Q: The target is uroporphyrin-III C-methyltransferase from Actinomycetes.

Target sequence: MTEFRTKRIYDDAAKADGHRVLVDRIWPRGIKKEDAGVDAWPKEIAPSSKLRKRFHSDDDYRSFKRDYNSELDDSDDYDDFVDDLKSHKTVTLLTAAKDPDRSHVSVLLDRLQ

Starting minibinder: GEEERYYSIEEIKRYFNRRELEVLEDMFQNAADNYEDFENLDELSEEELINIMEAFAESEEGRRVKRKMLRVLRRLRRR

Computed backbone of the complex, before any changes:
């Protein structure tokens, strides 16, 4: 079964990372795409801007998780995203988010594992 | 390759009216609120400006501001 890992996009890439997938809506500053070692950037999977703005405003992570799960349940792209990831032995989810433990990455890991 | 040109955000803002600036600043704030590398936006490249707007210009008004930004950047490139 696919092993899922999490890493900040700013940390050095390692061979052990396997398939490296950026799950943010925006590309990080100061990292060129040709240098990043990012194998996939399915930005359509990231939370909507409306949802991220609301979370920033109310700091309600429970509500954020509920509504992000609803976005993923309704996504036409989610099943293909999961199938692609699970076709690899090891997948590392990459994010530039400030608080990865209170972010969309934790929601994705819960769904994938 | 050629050096990437950076634009002063204060200079860019002069091309937008107050309503358009509210929309644009909301996009910048969304980036800054969620990503540490976007907390200081004194100067941005064209690529970085497009990146922010593509990520956060989801409303019709946001898309109009994005289109205007592309026109502004085209003018500034010529100067």
């Amino acid at each position: 079964m696919t092993e899922f890992r999490t890493k900040r996009i700013y940390d050095d890439a390692a061979k052990a990372d396997g398939h490296r997938v950026l799950v943010d809506r925006i590309w990080p500053r100061g990292i060129k795409k040709e240098d990043a070692g990012v194998d996939a950037w399915p930005k359509e999977i990231a939370p909507s801007s409306k949802l991220r703005k609301r979370f920033h405003s109310d700091d309600d992570y429970r509500s954020f998780k509920r509504d992000y799960n609803s976005e993923l349940d309704d996504s036409d792209d989610y099943d293909d995203f999961v199938d692609d990831l699970k076709s690899h032995k090891t997948v590392t989810l990459l994010t530039a988010a400030k608080d990865p433990d209170r972010s969309h990455v934790s929601v994705l890991l819960d769904r994938l594992q | 390759g050629e050096e990437e040109r950076y634009y002063s955000i204060e200079e860019i803002k002069r091309y937008f009216n107050r309503r358009e600036l509210e929309v644009l600043e909301d996009m910048f704030q969304n980036a800054a609120d969620n990503y540490e590398d976007f907390e200081n936006l004194d100067e941005l490249s064209e690529e970085e400006l497009i990146n922010i707007m593509e990520a956060f210009a989801e409303s019709e008004e946001g898309r109009r501001v994005k289109r205007k930004m592309l026109r502004v950047l085209r003018r500034l490139r010529r100067r």

A: All structures and binding outcomes here are computed predictions, not measurements.

Q: What does the binder swap Phe38→Tyr do?

A: Phe38 sits in a loop and rests against the target's Ile26 and Arg29. The swap is predicted to be tolerated, with about the same rank. Tyrosine keeps both contacts and adds a hydrogen bond to the backbone of target Trp27, without evident benefit. The starting design remains the template, the best design so far, on which each variant is built.

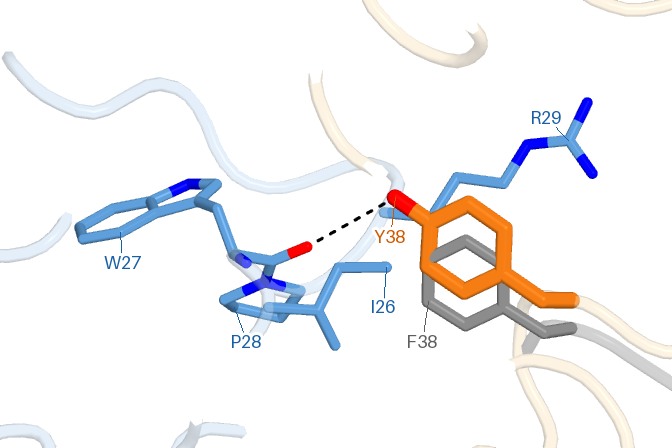
Phe38→Tyr, with the old side chain gray, the new one orange, and target Ile26, Trp27, Pro28 and Arg29 blue. Here and below, any dashes link polar atoms that lie close in one sampled model; the text goes by what most predictions agree on, which may be fewer bonds.

Q: What about Ala55→Gln, in the binder's third helix?

A: Ala55 lies against target Arg25 and Ile26. This variant ranks far lower, and its position on the target is uncertain. A spot that fits a methyl group probably lacks room for glutamine.

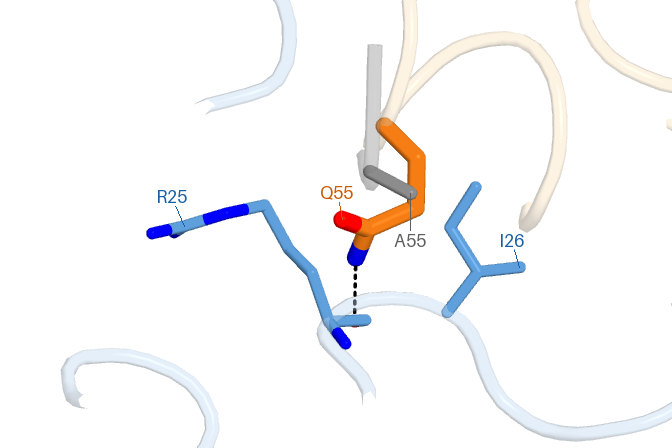
Ala55→Gln beside target Arg25 and Ile26.

Q: How does Asn30→Tyr/Asn40→Thr/Leu41→Ile fare?

A: Asn30, in helix 2, grazes target Ser49, Arg52 and Lys53. In the binder's loop, Asn40 has a backbone hydrogen bond with target Arg29, which Leu41 brushes. Predicted affinity falls sharply. No reliable complex emerges, and the loss cannot be assigned to any one swap.

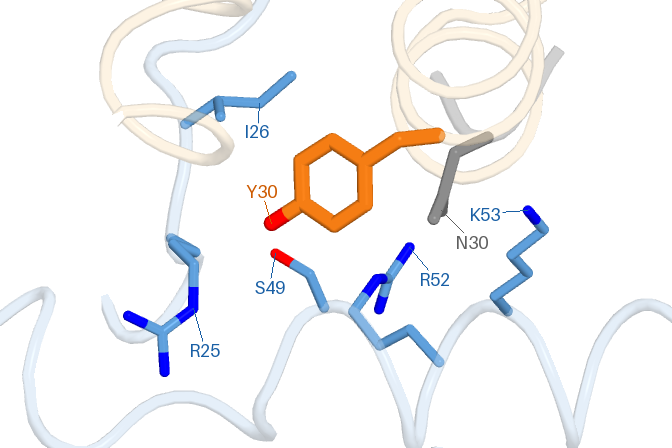
Asn30→Tyr near target Ser49, Arg52 and Lys53.

Q: And Arg5→Glu/Glu61→Ile/Arg64→Glu?

A: Binder Arg5 is in a loop, Glu61 and Arg64 are in helix 4, and none touches the target consistently. The combination is expected to hurt, and it leaves the binding mode unresolved. Direct contacts do not explain this, though the altered charges might disturb the binder's own fold.

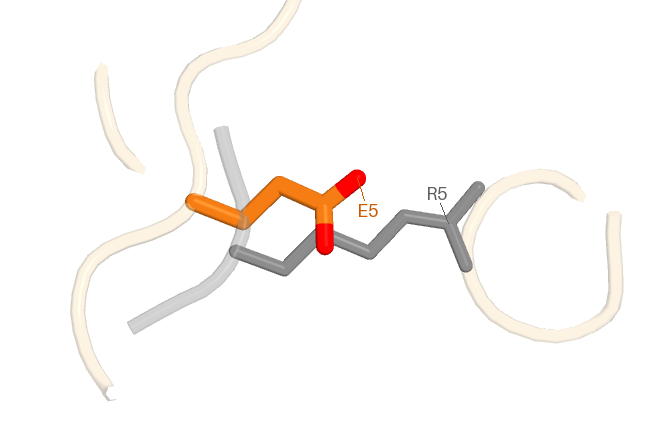
Arg5→Glu, with no target residue near enough to draw.

Q: What happens with Ala32→Tyr/Asn34→Thr/Ile52→Leu?

A: In binder helix 2, Ala32 has no lasting target contact, while Asn34 leans on target Arg52 and hydrogen-bonds to it. Binder Ile52, in helix 3, meets target Ile26. The set is predicted to be very damaging, and the binder cannot be placed with confidence. Losing the asparagine's bond may contribute, but the swaps are not separated.

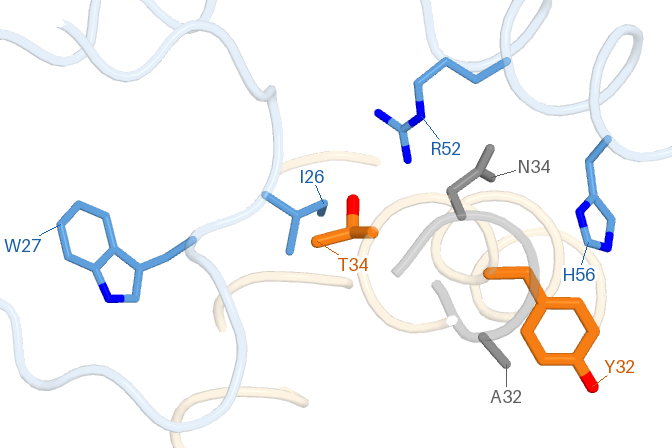
Asn34→Thr and Ala32→Tyr with target Ile26, Trp27, Arg52 and His56.

Q: What does Tyr35→Val do in the binder's loop?

A: Tyr35 contacts target Asp24, Ile26 and Ala96 and hydrogen-bonds to target Arg52. The variant ranks lower, with no dependable docking. Valine is nonpolar and branches close to the backbone, and either feature may suit this loop poorly.

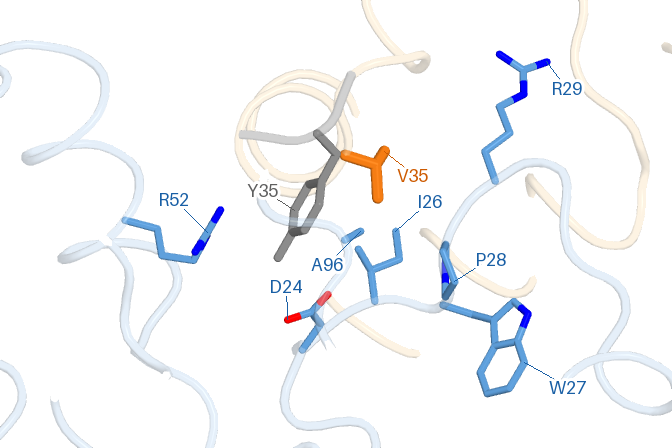
Tyr35→Val among target Asp24, Ile26, Arg52 and Ala96.

Q: Further along that loop, what about Leu41→Pro?

A: Leu41 makes only glancing contact with target Arg29. Predicted affinity falls, and the arrangement of the complex becomes unclear. Proline restricts the backbone, so the cause may lie in the loop's shape.

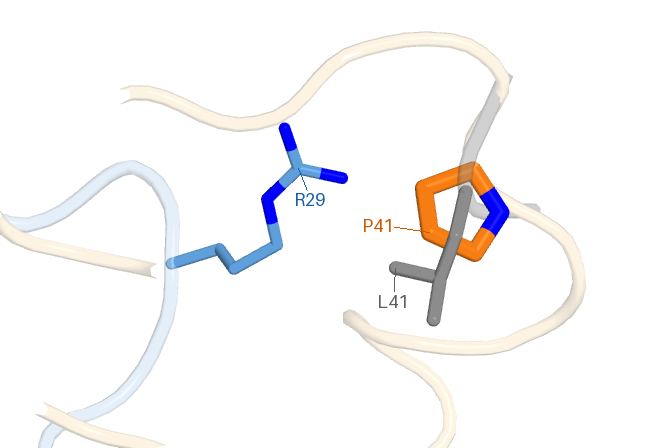
Leu41→Pro near target Arg29.

Q: How does Asn51→Phe compare with the template?

A: From helix 3, Asn51 touches target Ile26 and Trp27 and hydrogen-bonds to the latter's backbone. The swap is expected to hurt badly, and no convincing pose is found. Phenylalanine cannot make that bond, and its ring may be too large so near the target's main chain.

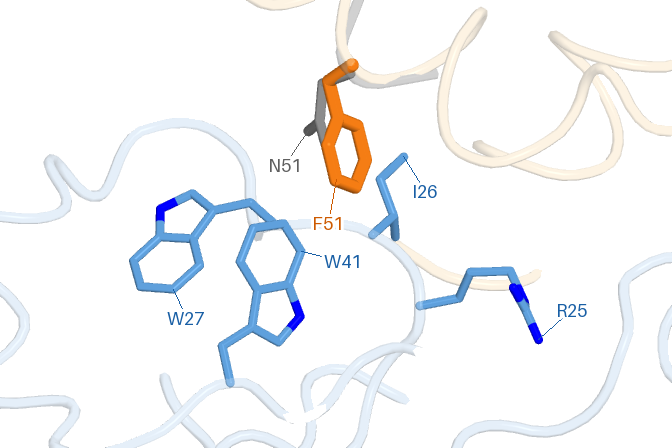
Asn51→Phe, laid onto the template's pose, with target Arg25, Ile26, Trp27 and Trp41.

Q: What about Leu41→Ala?

A: This again replaces the leucine at the edge of target Arg29. It ranks lower, with uncertain placement. Since alanine and proline both cost something, leucine's side chain may support the binder's loop in a way its slight target contact does not reveal.

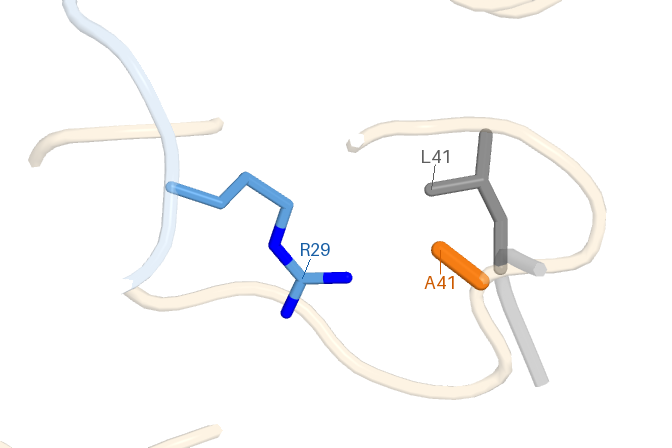
Leu41→Ala next to target Arg29.

Q: And Phe38→Ile?

A: The template's ring lies against target Ile26 and Arg29. Predicted affinity falls steeply, leaving no trustworthy contacts to inspect. With tyrosine tolerated here, the likely need is a flat aromatic face, which can lie along an arginine as branched isoleucine cannot.

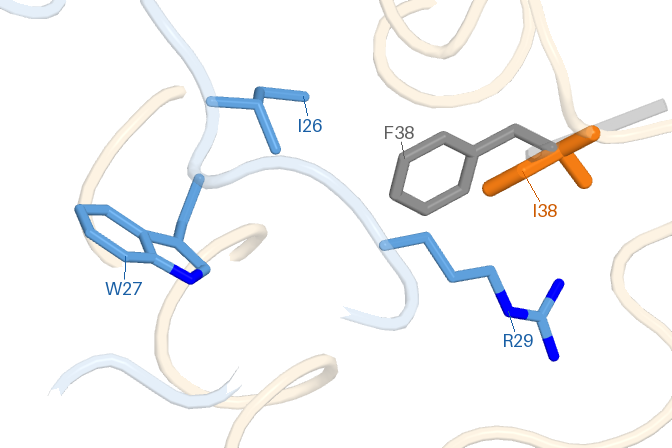
Phe38→Ile with target Ile26, Trp27 and Arg29.

Q: What comes of Glu48→Phe in helix 3?

A: Glu48 rests on target Arg29 and forms a salt bridge with it. The swap is predicted to be severely damaging, and the binder has no settled position. A neutral ring cannot replace the charge pairing, which probably helps hold this arginine.

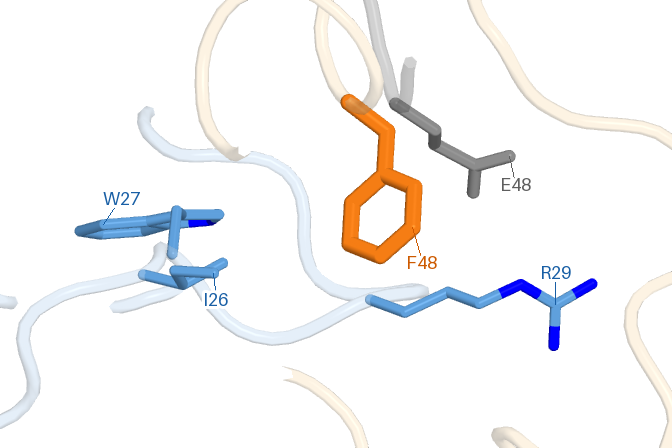
Glu48→Phe near target Ile26, Trp27 and Arg29.

Q: How does Asn34→Tyr fare?

A: Asn34 is the helix 2 residue that touches and hydrogen-bonds to target Arg52. The variant ranks lower and gives no reliable complex. A compact amide may fit here better than a long ring, consistent with the earlier combination containing threonine.

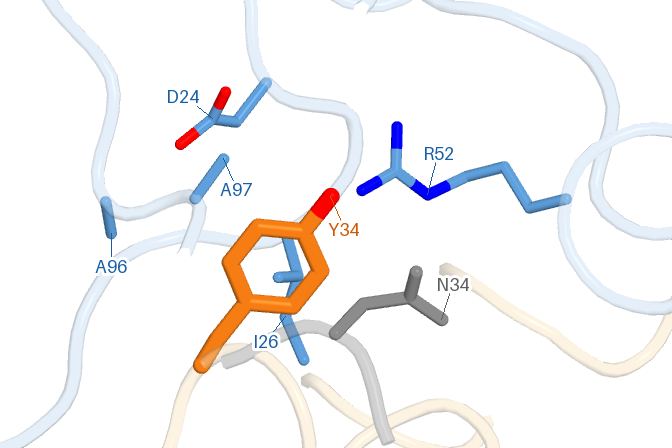
Asn34→Tyr, overlaid on the template's pose, with target Asp24, Ile26, Arg52 and Ala96.

Q: What about Tyr35→Asn?

A: This removes the ring that meets target Asp24, Ile26 and Ala96, along with its bond to target Arg52. The swap is predicted to be advantageous, and the variant becomes the template. Asn35 only skims target Tyr10, Ile26, Pro28, Arg29 and Ala96. Binder Leu41 now settles against target Arg29, while binder Ile52 and Ala55 lose their packing with target Ile26 and Arg25, respectively.

The contacts alone do not explain the gain. Perhaps a small polar residue relieves crowding while allowing a loop shape that valine disfavors.

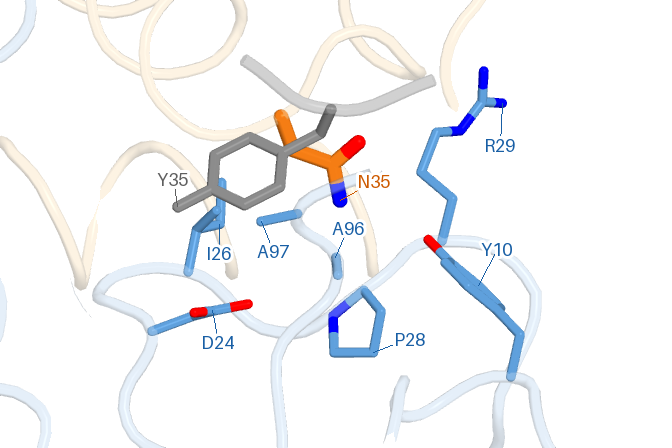
Tyr35→Asn among target Tyr10, Asp24, Ile26, Pro28, Arg29 and Ala96.

Q: With Asn35 in place, what does Glu48→Asp do?

A: Glu48 supplies packing and a salt bridge to target Arg29. Predicted affinity rises, so Asp48 is carried forward too. It retains both interactions, and binder Asn35 gains a hydrogen bond to target Tyr10. Unlike phenylalanine, aspartate preserves the charge, and its shorter side chain may hold the pairing with less freedom to move.

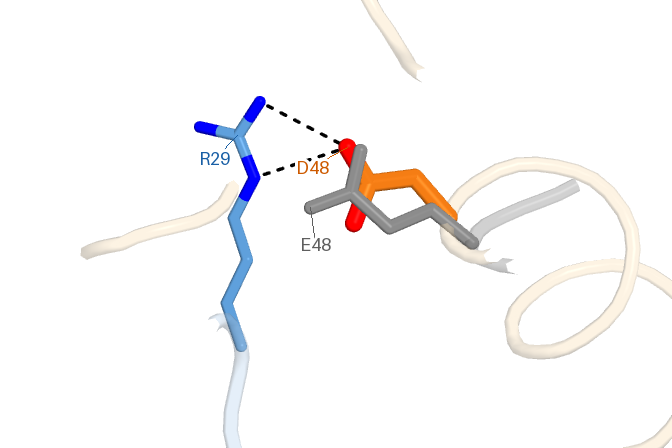
Glu48→Asp beside target Arg29.

Q: What happens with Phe38→Tyr/Glu43→Asp/Glu47→Asp?

A: Phe38 contacts target Ile26 and Arg29, loop residue Glu43 has a backbone hydrogen bond with that arginine, and Glu47 in helix 3 has no steady target partner. The variant ranks higher, and all three swaps join the template.

Tyr38 keeps the ring's contacts and bonds to the backbone of target Trp27, while Asp43 preserves its backbone bond. Asp47 forms a salt bridge with target Lys32, as does binder Glu4. Binder Asp33 shifts its packing from target His56 to Lys53, and binder Asn34 reaches target Arg25. Binder Asn35 loses its bond to target Tyr10, and binder Asn51 its contact with target Ile26.

The new charge pairs are a plausible cause, since Tyr38 alone was neutral on the starting design, but no swap is isolated on this template.

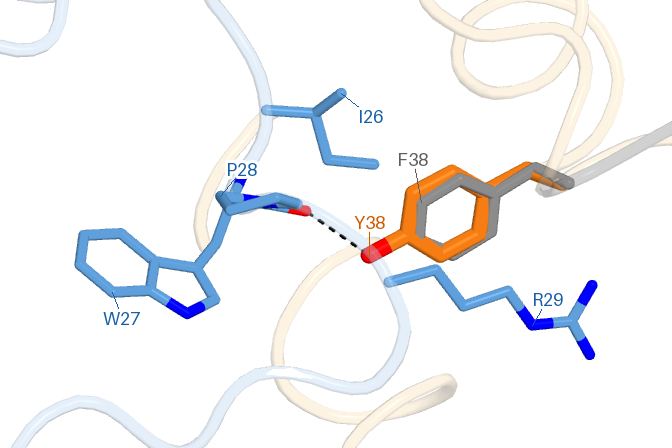
Phe38→Tyr with target Ile26, Trp27, Pro28 and Arg29.

Q: What if Asn35→Tyr restores the original residue?

A: Asn35 has only faint contacts around target Tyr10, Ile26 and Ala96. The reversal is expected to hurt greatly. Tyrosine presses on target Asp24 and Ile26 without recovering its bond to target Arg52. Some packing returns elsewhere, but the bridge from binder Glu4 to target Lys32 disappears, as does packing of binder Asp33 and Asn34 with target Lys53 and Arg25. The ring may nudge the binder into a poorer fit, and the template keeps Asn35.

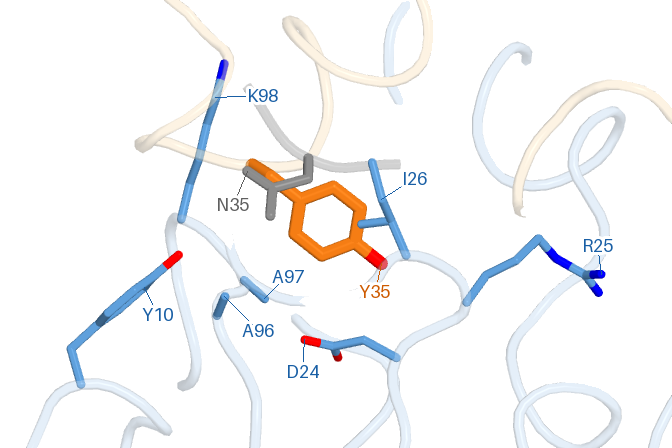
Asn35→Tyr near target Tyr10, Asp24, Arg25, Ile26 and Ala96.

Q: How about Phe56→Gln in helix 3?

A: Binder Phe56 covers target Arg25 and Ile26. This variant ranks much lower. Glutamine merely grazes target Ser49, and target Arg25 loses both its packing with binder Asn34 and its backbone hydrogen bond with binder Ala55. New contacts with target His56 and Tyr10 do not compensate. A flexible polar side chain probably cannot replace the ring's broad nonpolar surface.

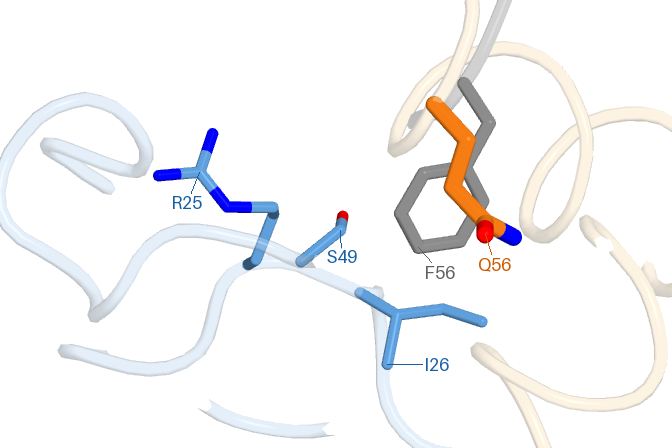
Phe56→Gln with target Arg25, Ile26 and Ser49.

Q: And Asp33→Met/Asn35→Glu/Glu36→Arg?

A: Binder Asp33 in helix 2 and Glu36 in the loop form salt bridges with target Lys53 and Lys98, respectively, while Asn35 touches the target lightly. Predicted affinity falls a long way. Met33 lies against target Lys53 and His56 but offers no charge. Glu35 touches target Ile26 and sits close to the negative Asp24, and Arg36 approaches the target's positive Lys98. Lost bridges and like-charge repulsion are likely causes, though each swap's share is unknown.

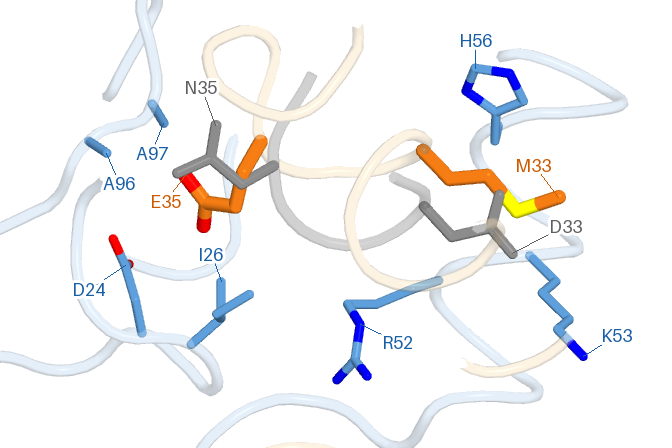
Asn35→Glu and Asp33→Met with target Asp24, Ile26, Lys53 and His56.

Q: What does Leu44→Glu/Asp48→Trp/Glu54→Ile do?

A: Loop residue Leu44 brushes target Arg29. In helix 3, Asp48 pairs with that arginine and Glu54 with target Lys33. The combination is predicted to be highly damaging, with no credible docking. Removing both salt bridges may be responsible, which would agree with Glu48→Phe, but the effects cannot be separated.

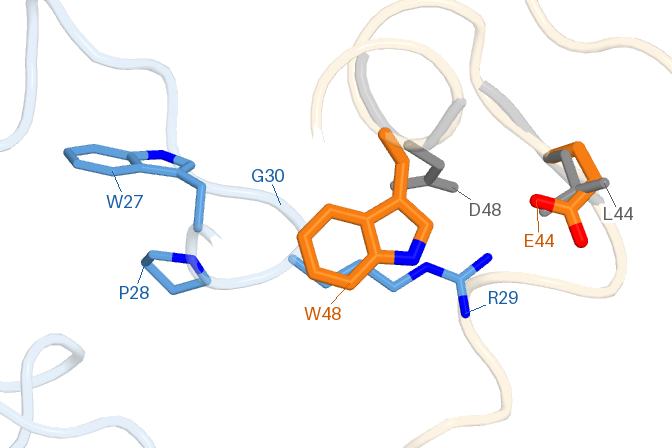
Asp48→Trp and Leu44→Glu, laid onto the template's pose, with target Trp27, Pro28, Arg29 and Gly30.

Q: Which design ranks highest overall?

A: The template carrying Tyr35→Asn/Phe38→Tyr/Glu43→Asp/Glu47→Asp/Glu48→Asp. It ranks far higher than the start, and its interface is predicted with confidence.

Its sequence: GEEERYYSIEEIKRYFNRRELEVLEDMFQNAADNNEDYENLDDLSEDDLINIMEAFAESEEGRRVKRKMLRVLRRLRRR

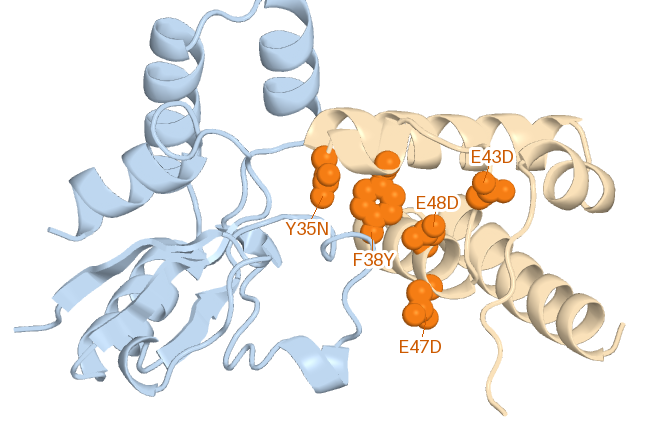
The whole final complex, with the target pale blue, the binder pale orange and the side chains that differ from the start as orange spheres.

Q: What does this target want from a binder?

A: The predictions favor a close fit around the target loop from Arg25 to Arg29. That means aromatic rings at binder positions 38 and 56, a small residue at 55, and asparagine at 51 beside target Trp27. Target Arg29 is best met by an acid at binder position 48, preferably aspartate, with backbone hydrogen bonds involving binder residues 37, 40 and 43. Asparagine is favored at binder positions 34 and 35, and leucine at 41, although the latter two make little direct contact.

Around this center, the favored design sets acids against the target's positive charges: binder Glu4 and Asp47 meet target Lys32, Asp33 meets target Lys53, Glu36 target Lys98, Glu54 target Lys33, and Glu58 target Arg25.

In the binder, the predictions argue against bulk at 34, 35, 51 and 55, valine at 35, losing either ring, and removing the charge at 48. Less directly, they also disfavor placing like charges beside target Asp24 and Lys98.